User: My target is bacterial thioredoxin, a small protein that reduces disulfide bonds, and my binder is an antibody Fv.

Target: MSDKIANLTNDTFKSTISSATPTLVDFWAPWCGPCKAIAPILEELATELDGKVKITKVNVDDNDAISAEYGIRAIPTMLLFKGGQLVEQFVGMQPKASLKEKLLAKI

Starting Fv: VH: EVQLVQSGGDLVQPGGSLRLSCAVSGFTISKASMTWVRQAPGRGLEWVSLIYRGGFIYYADSVKGRFTISRDNSKNTLYLQMNSLRVEDTAVYYCARLDGDESLSTMLDYWGQGTLVTVSS VL: DIQMTQSPSALSASVGDRVTITCQASQDVILGVNWYQQKPGKAPKLLIYDTDKLQTGVPSRFSGGGSGTDFTFTISSLQPEDIATYYCHQDDFDPMTFGQGTKVELK

The two are predicted to dock like this:
Amino acid sequence: MSDKIANLTNDTFKSTISSATPTLVDFWAPWCGPCKAIAPILEELATELDGKVKITKVNVDDNDAISAEYGIRAIPTMLLFKGGQLVEQFVGMQPKASLKEKLLAKI
Amino acid sequence: EVQLVQSGGDLVQPGGSLRLSCAVSGFTISKASMTWVRQAPGRGLEWVSLIYRGGFIYYADSVKGRFTISRDNSKNTLYLQMNSLRVEDTAVYYCARLDGDESLSTMLDYWGQGTLVTVSS
Amino acid sequence: DIQMTQSPSALSASVGDRVTITCQASQDVILGVNWYQQKPGKAPKLLIYDTDKLQTGVPSRFSGGGSGTDFTFTISSLQPEDIATYYCHQDDFDPMTFGQGTKVELK
């Protein structure tokens, strides 16, 4: 069980991505196998990148307005925000080392 | 009682088209994830296409651009539209329900009876 | 793509024998594998999900195990109605994939 990854909703999404700390948002669903398979990777990165990148999740089953706003057409999809602006997108399964390298390059 | 009843299999010539149907009962198709899996004669199982209950759609590379998965929620029916058919598309086609809990692997818990598609000149 | 390799491809055994089938993934499977039974002329039937959990109505002589890249499926005492082809399956990585199958025949 992890306390480091916040589950964002329609009410908390905008304020969270507006933070000065870069924020990665994982769009996922419980019926999506690859989405569940990447979860351990994100848990490790949340610990390793604590203070540098905030890692969060949006369940697309419960928050379709957010998914529609950002044109999410495939899951898992991760969006990286800096100061409320979208700066990078990662579609599909991502190897941990590659994802970590790309995140560090964009902070 | 969950049932998946398939129809639409036929003998077609290369380049032809065919639409497969999978009528479901015992659950609401709009709240389910559905998949098509095929099996060439004497061969193993090959995934073809998937529609997640949220409407996300995926295709195997071998059929992308030629096949279209869809569903009609009012008829509780899944479809596979197959265009530009090739001899190597010859197979029994199965529809199946994709299921799984948040913490468990995803599996195909219910399958249709299969329908044969033969592509031959 | 993850390749799932089953061993053996075929086997012959007597009623009452213990039958073991292995499935090796080309990469670690994080959530687990599923096993399906396909009798001649019939649709596949789910027997085991999440590596070691029996589907409702499946006899207890069927079992599964393993982790990482190496998974096993066992029939503790082969019965005549168990003559079938067995497939392992993963959906941790897109696309989902099946093993090539193991045909079980009577000696």

Where is the site?

Model: It spans the target's W31, C32, G33 and P34, the helical residues K36 and A37, and nearby loops carrying V60, D61, I72 to I75 and M93. Structures and outcomes here are computed, not measured, with each effect drawn from comparing predicted interfaces.

Binder residues are marked HC for heavy chain or LC for light chain, and unmarked residues are the target's. Numbering is sequential along each chain. Each variant is built on and compared with the baseline, the best design so far.

User: What does HC Y58P + LC L31P + LC D94L do?

Model: HC Y58 rests on A74 and hydrogen-bonds to the I75 backbone, while LC L31 touches K36 and LC D94 touches P34. The variant is predicted to bind far worse. No reliable pose emerges, but proline cannot supply tyrosine's hydrogen bond, and either proline could distort the backbone.

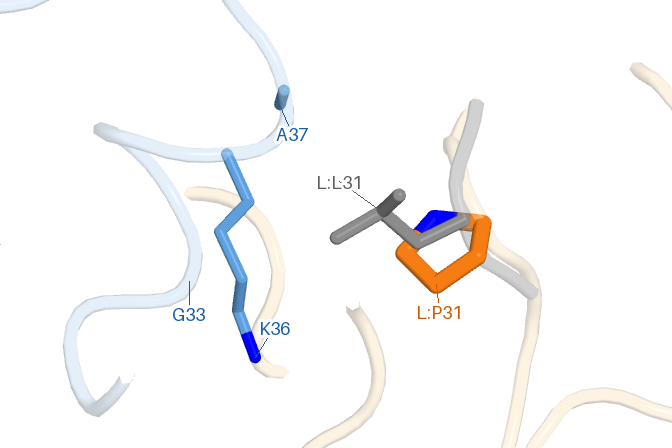
LC L31P is overlaid on the baseline pose near G33, K36 and A37, with the old side chain gray, the new one orange and target residues blue. Here and below, any dashes link polar atoms that lie close in one sampled model; the text counts only contacts that most of the models share.

User: What about HC R53T + LC L31F?

Model: HC R53 lies against W31 and forms a salt bridge with D61, and LC L31 contacts K36. Predicted binding is greatly reduced. The new contacts are uncertain, though losing the charge pair is a plausible cause.

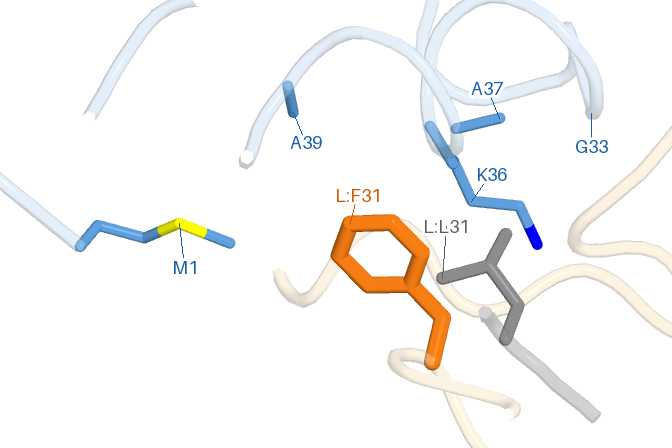
LC L31F is shown with target G33, K36 and A37.

User: And HC L98F + LC F93M?

Model: HC L98 only grazes W31, and LC F93 sits against M93. These swaps are predicted to strongly destabilize the complex. With no dependable placement of the antibody, contacts cannot explain why.

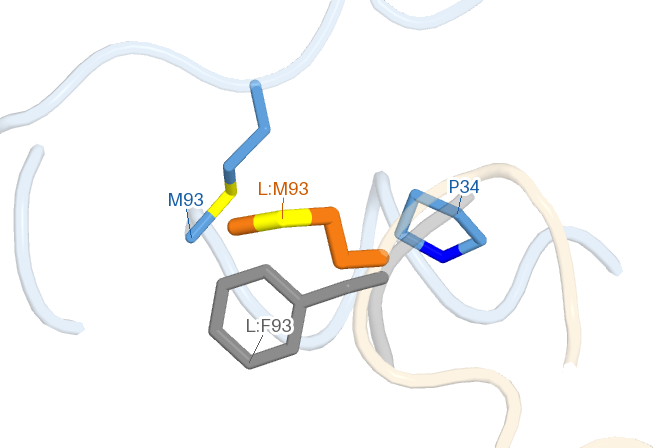
LC F93M appears beside target P34 and M93.

User: How does HC Y52H + HC F56Y + LC L31T fare?

Model: HC Y52 covers W31 and C32, HC F56 nestles among W31, V60 and I72 to I75, and LC L31 meets K36. The combination is expected to reduce affinity sharply. Its pose is unresolved, but all three swaps add polarity, which may suit this largely nonpolar surface poorly.

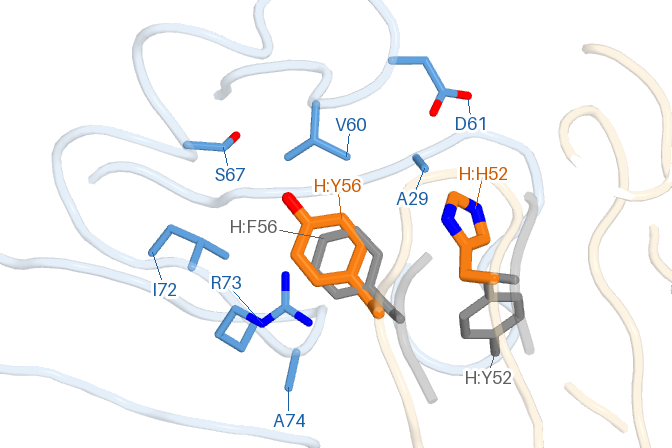
HC Y52H + HC F56Y is shown with target V60, D61 and I72 to A74.

User: What happens with HC E102Q + HC T106W?

Model: In the third heavy-chain loop, HC E102 touches W28 and HC T106 hydrogen-bonds to K36. The pair is predicted to be very damaging. There is no trustworthy pose, though tryptophan lacks threonine's hydroxyl and may be too bulky here.

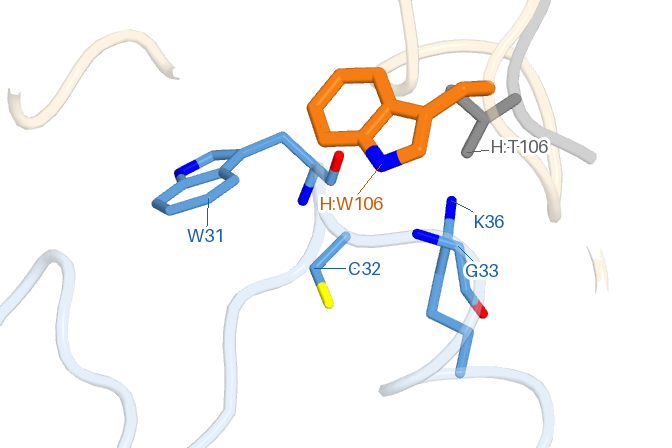
HC T106W is overlaid on the baseline pose near target W31, C32, G33 and K36.

User: What about HC Y52H + HC F56Y without the light-chain swap?

Model: The original rings span the patch from W31 to I75. This variant is predicted to bind worse, though less severely than with LC L31T, suggesting that swap adds its own cost. The pose is again uncertain, and the two heavy-chain effects cannot be separated.

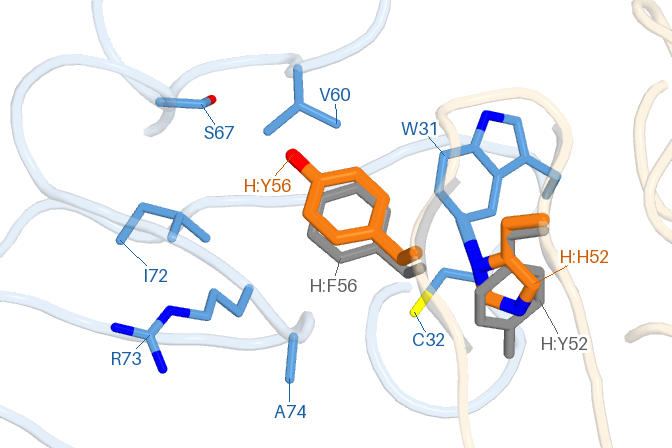
HC Y52H + HC F56Y appears with target W31, C32, V60 and I72 to A74.

User: And HC Y58V + LC D92N?

Model: HC Y58 contacts A74 and the I75 backbone, and LC D92 lies against A37. Predicted binding is reduced. No clear arrangement emerges, but valine's inability to replace tyrosine's hydrogen bond may contribute.

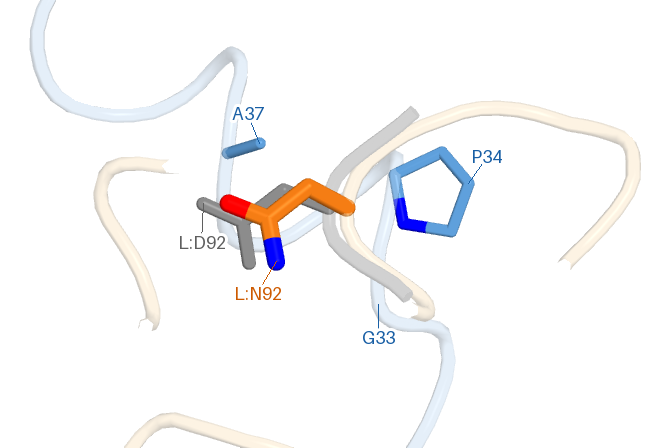
LC D92N is shown near target G33, P34 and A37.

User: What does HC M107G + LC I30Y do?

Model: HC M107 has no consistent target contact, while LC I30 touches A37. The swaps are predicted to destabilize the complex. The pose is unreliable, so loop loosening by glycine or crowding by tyrosine is only a possibility.

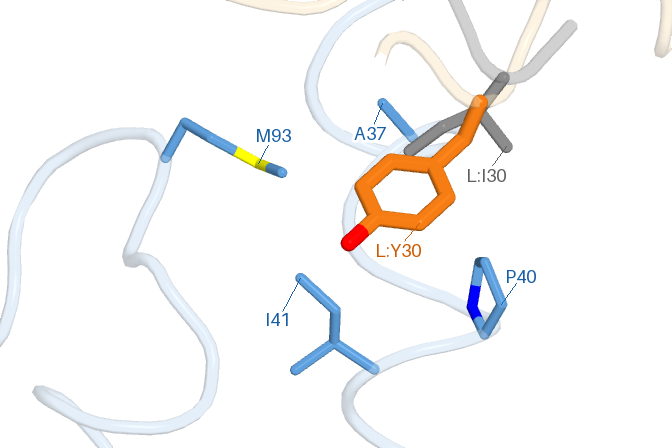
LC I30Y appears with target A37, P40, I41 and M93.

User: How about HC D101K + HC L104M + LC F93A?

Model: HC D101 and HC L104 hydrogen-bond to K36 through their backbones, and LC F93 contacts M93. Predicted binding is essentially unchanged, so the starting design remains the baseline.

HC K101 now rests on W31, HC M104 keeps its backbone bond, and LC A93 merely brushes P34. HC S33 meets W31, and the HC G100 and HC S103 backbones engage K36. These gains may offset the losses, which include the HC R53 salt bridge, HC F56 against W31 and HC E102 against W28.

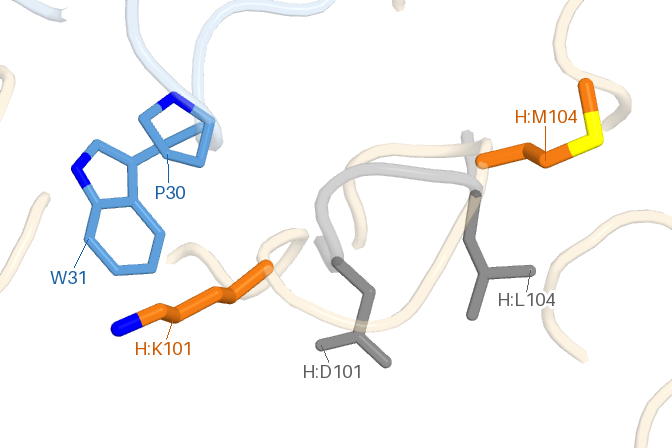
HC D101K + HC L104M is shown with target P30 and W31.

User: And HC D101E + HC L104R?

Model: Both original residues hold K36 through their backbones. This variant is predicted to bind better and becomes the baseline.

HC R104 keeps its bond, HC G100 and HC S103 add backbone bonds to K36, and LC L31 reaches G33. HC E101 leaves K36 and sits near the similarly charged D61. Also lost are the HC T106 bond to K36, HC E102 against W28 and LC I30 against A37. The loop may cradle the lysine better overall, though neither swap can take sole credit.

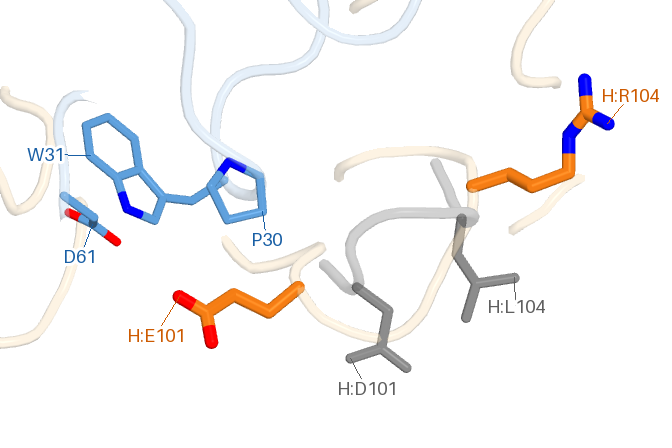
HC D101E + HC L104R appears with target P30, W31 and D61.

User: What comes of HC Y52W + HC G100Y?

Model: HC Y52 lies on W31 and C32, and the HC G100 backbone bonds to K36. The swaps are expected to reduce affinity greatly. The geometry is unresolved, but tryptophan may crowd the site, and the loop may need glycine's flexibility.

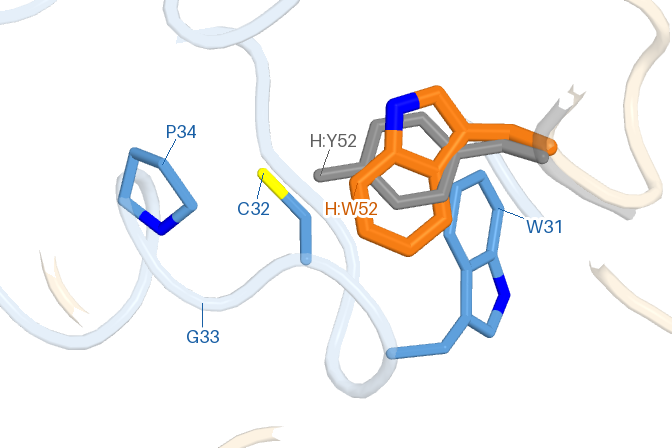
HC Y52W is overlaid on the baseline pose beside target W31 to P34.

User: What about HC R53T + HC R104N?

Model: HC R53 touches W31 and pairs with D61, while the HC R104 backbone holds K36. This variant is predicted to bind much worse. HC T53 hydrogen-bonds to D61 and HC N104 retains the backbone bond. HC Y52 gains I75 and HC E101 moves clear of D61, but HC F56 loses W31. A neutral hydrogen bond probably cannot replace the salt bridge and the packing around W31, although either arginine could matter.

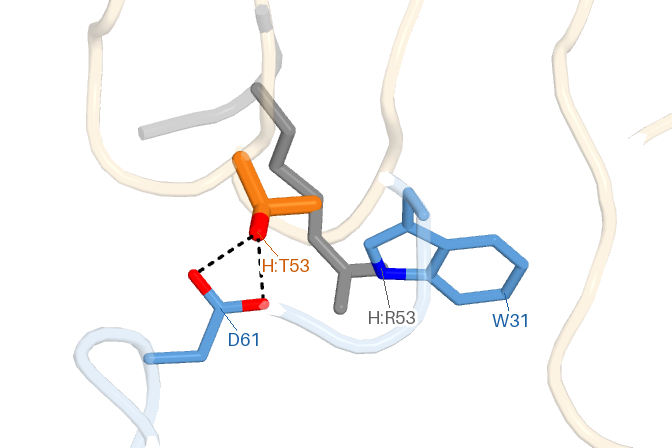
HC R53T is shown beside target W31 and D61.

User: And HC F56V + LC D92A + LC F93L?

Model: HC F56 fills the patch formed by W31, V60 and I72 to I75, LC D92 meets A37, and LC F93 meets M93. The set is predicted to be highly damaging. No pose is dependable, but every side chain shrinks, and valine seems too small to span that patch.

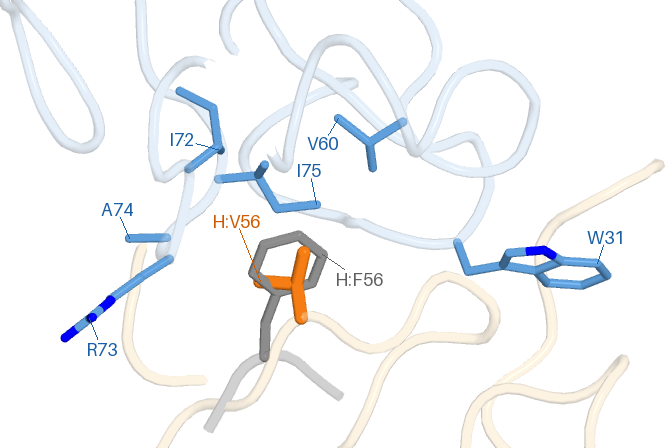
HC F56V appears among target W31, V60 and I72 to I75.

User: How does LC L31Y + LC D91I fare?

Model: LC L31 contacts G33, K36 and A37, while LC D91 skims G33 and P34. Predicted binding is sharply reduced. LC Y31 bonds to the K36 backbone and touches K36, A37 and P40, and LC I91 stays marginal. HC E101 leaves D61, and HC R104 loses its K36 bond. Disturbing the hold on that lysine may outweigh tyrosine's added contacts.

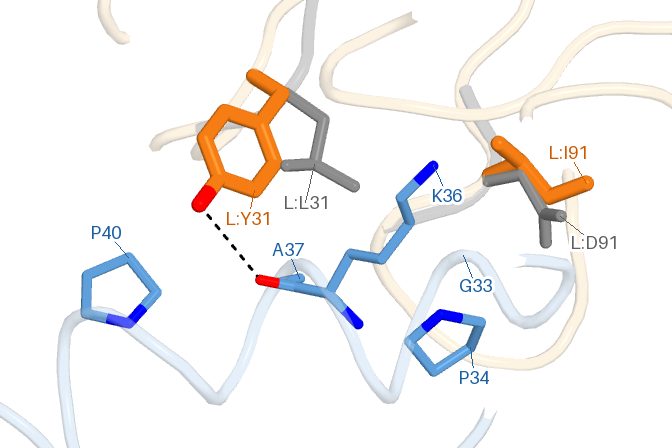
LC L31Y + LC D91I is shown with target G33, P34, K36, A37 and P40.

User: What does HC G55D + LC V29I do?

Model: Neither original residue, in the second heavy-chain and first light-chain loops respectively, contacts the target consistently. The pair is expected to enhance affinity and is carried into the baseline. The new residues make no steady contact either, but HC Y52 now reaches I75. An indirect effect on loop shape is possible, though the contacts leave the cause open.

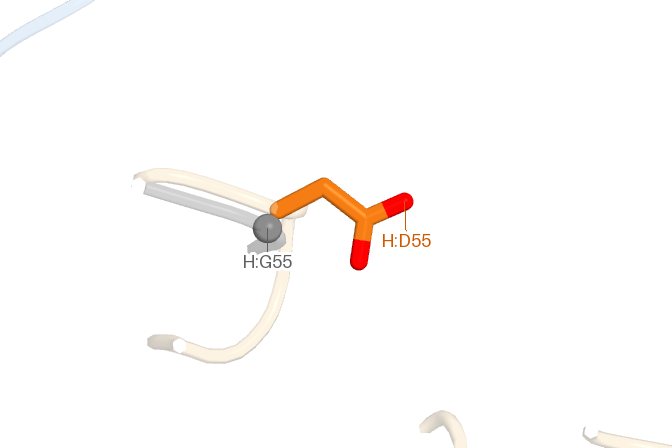
HC G55D is shown with no target residue close enough to draw.

User: What about HC E101S + HC T106I + LC F93L?

Model: In this baseline HC E101 touches P30 and lies near D61, HC T106 rests on G33, and LC F93 on M93. The variant is predicted to destabilize the complex severely. HC S101 has no stable contact, HC I106 touches W31 and G33, and LC L93 still meets M93. These contacts explain little, though threonine's hydroxyl or phenylalanine's ring may be missed.

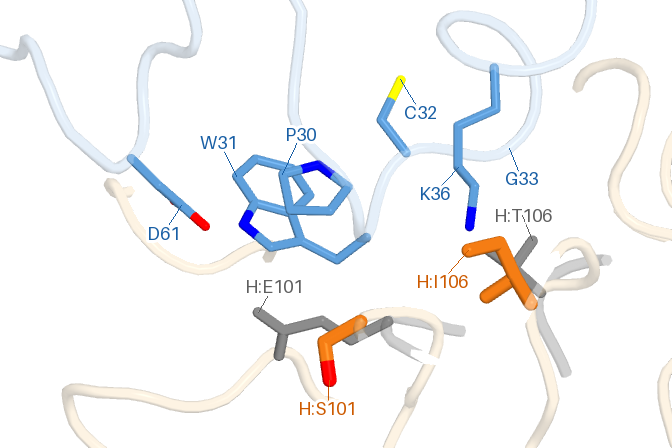
HC E101S + HC T106I appears with target P30, W31, G33, K36 and D61.

User: And HC E101S + HC M107Y + LC D94P?

Model: HC E101 sits by P30 and D61, HC M107 makes no lasting contact, and LC D94 touches P34. This combination is predicted to be advantageous and becomes the baseline.

HC S101 only brushes P30 and W31, HC Y107 has no steady contact, LC P94 lies against both P34 and M93, and HC R53 adds packing against D61. Relief of charge repulsion and proline's nonpolar contact may both help. Since HC E101S also occurs in the previous variant, the accompanying swaps evidently matter.

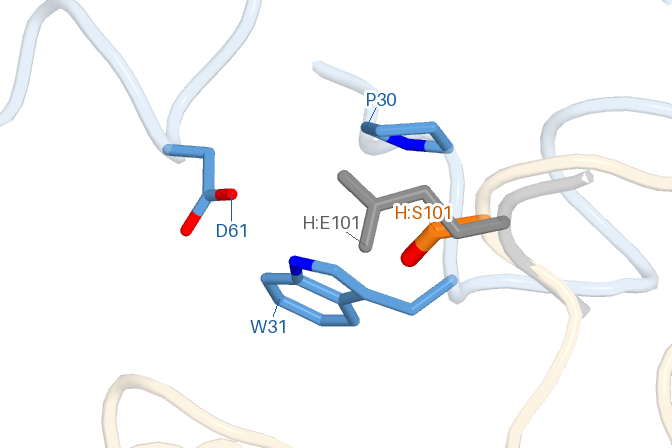
HC E101S is shown near target P30, W31 and D61.

User: Which design is best overall?

Model: The current baseline, which is predicted to bind far better than the start and has a confidently modelled interface. Its net swaps are HC G55D + HC D101S + HC L104R + HC M107Y + LC V29I + LC D94P.

Final Fv: VH: EVQLVQSGGDLVQPGGSLRLSCAVSGFTISKASMTWVRQAPGRGLEWVSLIYRGDFIYYADSVKGRFTISRDNSKNTLYLQMNSLRVEDTAVYYCARLDGSESRSTYLDYWGQGTLVTVSS VL: DIQMTQSPSALSASVGDRVTITCQASQDIILGVNWYQQKPGKAPKLLIYDTDKLQTGVPSRFSGGGSGTDFTFTISSLQPEDIATYYCHQDDFPPMTFGQGTKVELK

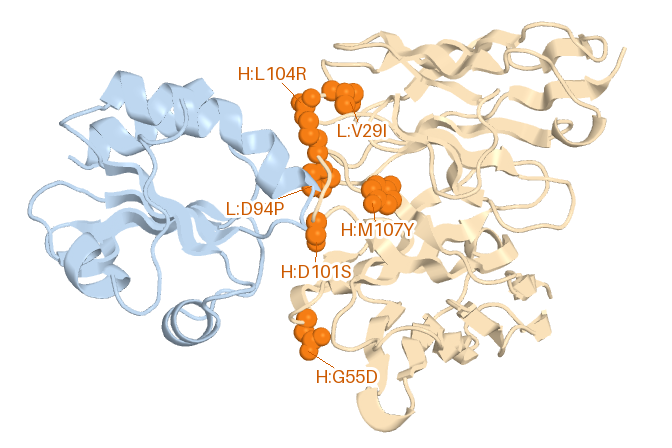
The whole complex shows the target in pale blue, the binder in pale orange and the changed side chains as orange spheres.

User: What does this target want from a binder?

Model: The predictions favor aromatic rings at HC Y52, HC F56 and HC Y58 over the patch around W31 and I75, with HC Y58 bonding to the target backbone. They favor a positive HC R53 opposite D61, and perhaps a small neutral residue at nearby HC 101.

Target K36 is held by the backbones of HC G100, HC S103 and HC R104, so loop shape probably matters there, with a compact HC T106 alongside. LC I30, LC L31 and LC D92 line the helix, while nonpolar LC F93 and LC P94 cover M93 and P34.

The predictions argue against shrinking or adding polarity to the heavy-chain aromatics, removing the salt bridge, replacing LC L31, or adding bulk at HC 52, HC 100 or HC 106. Because the swaps come in groups, each of these single-position preferences remains an inference.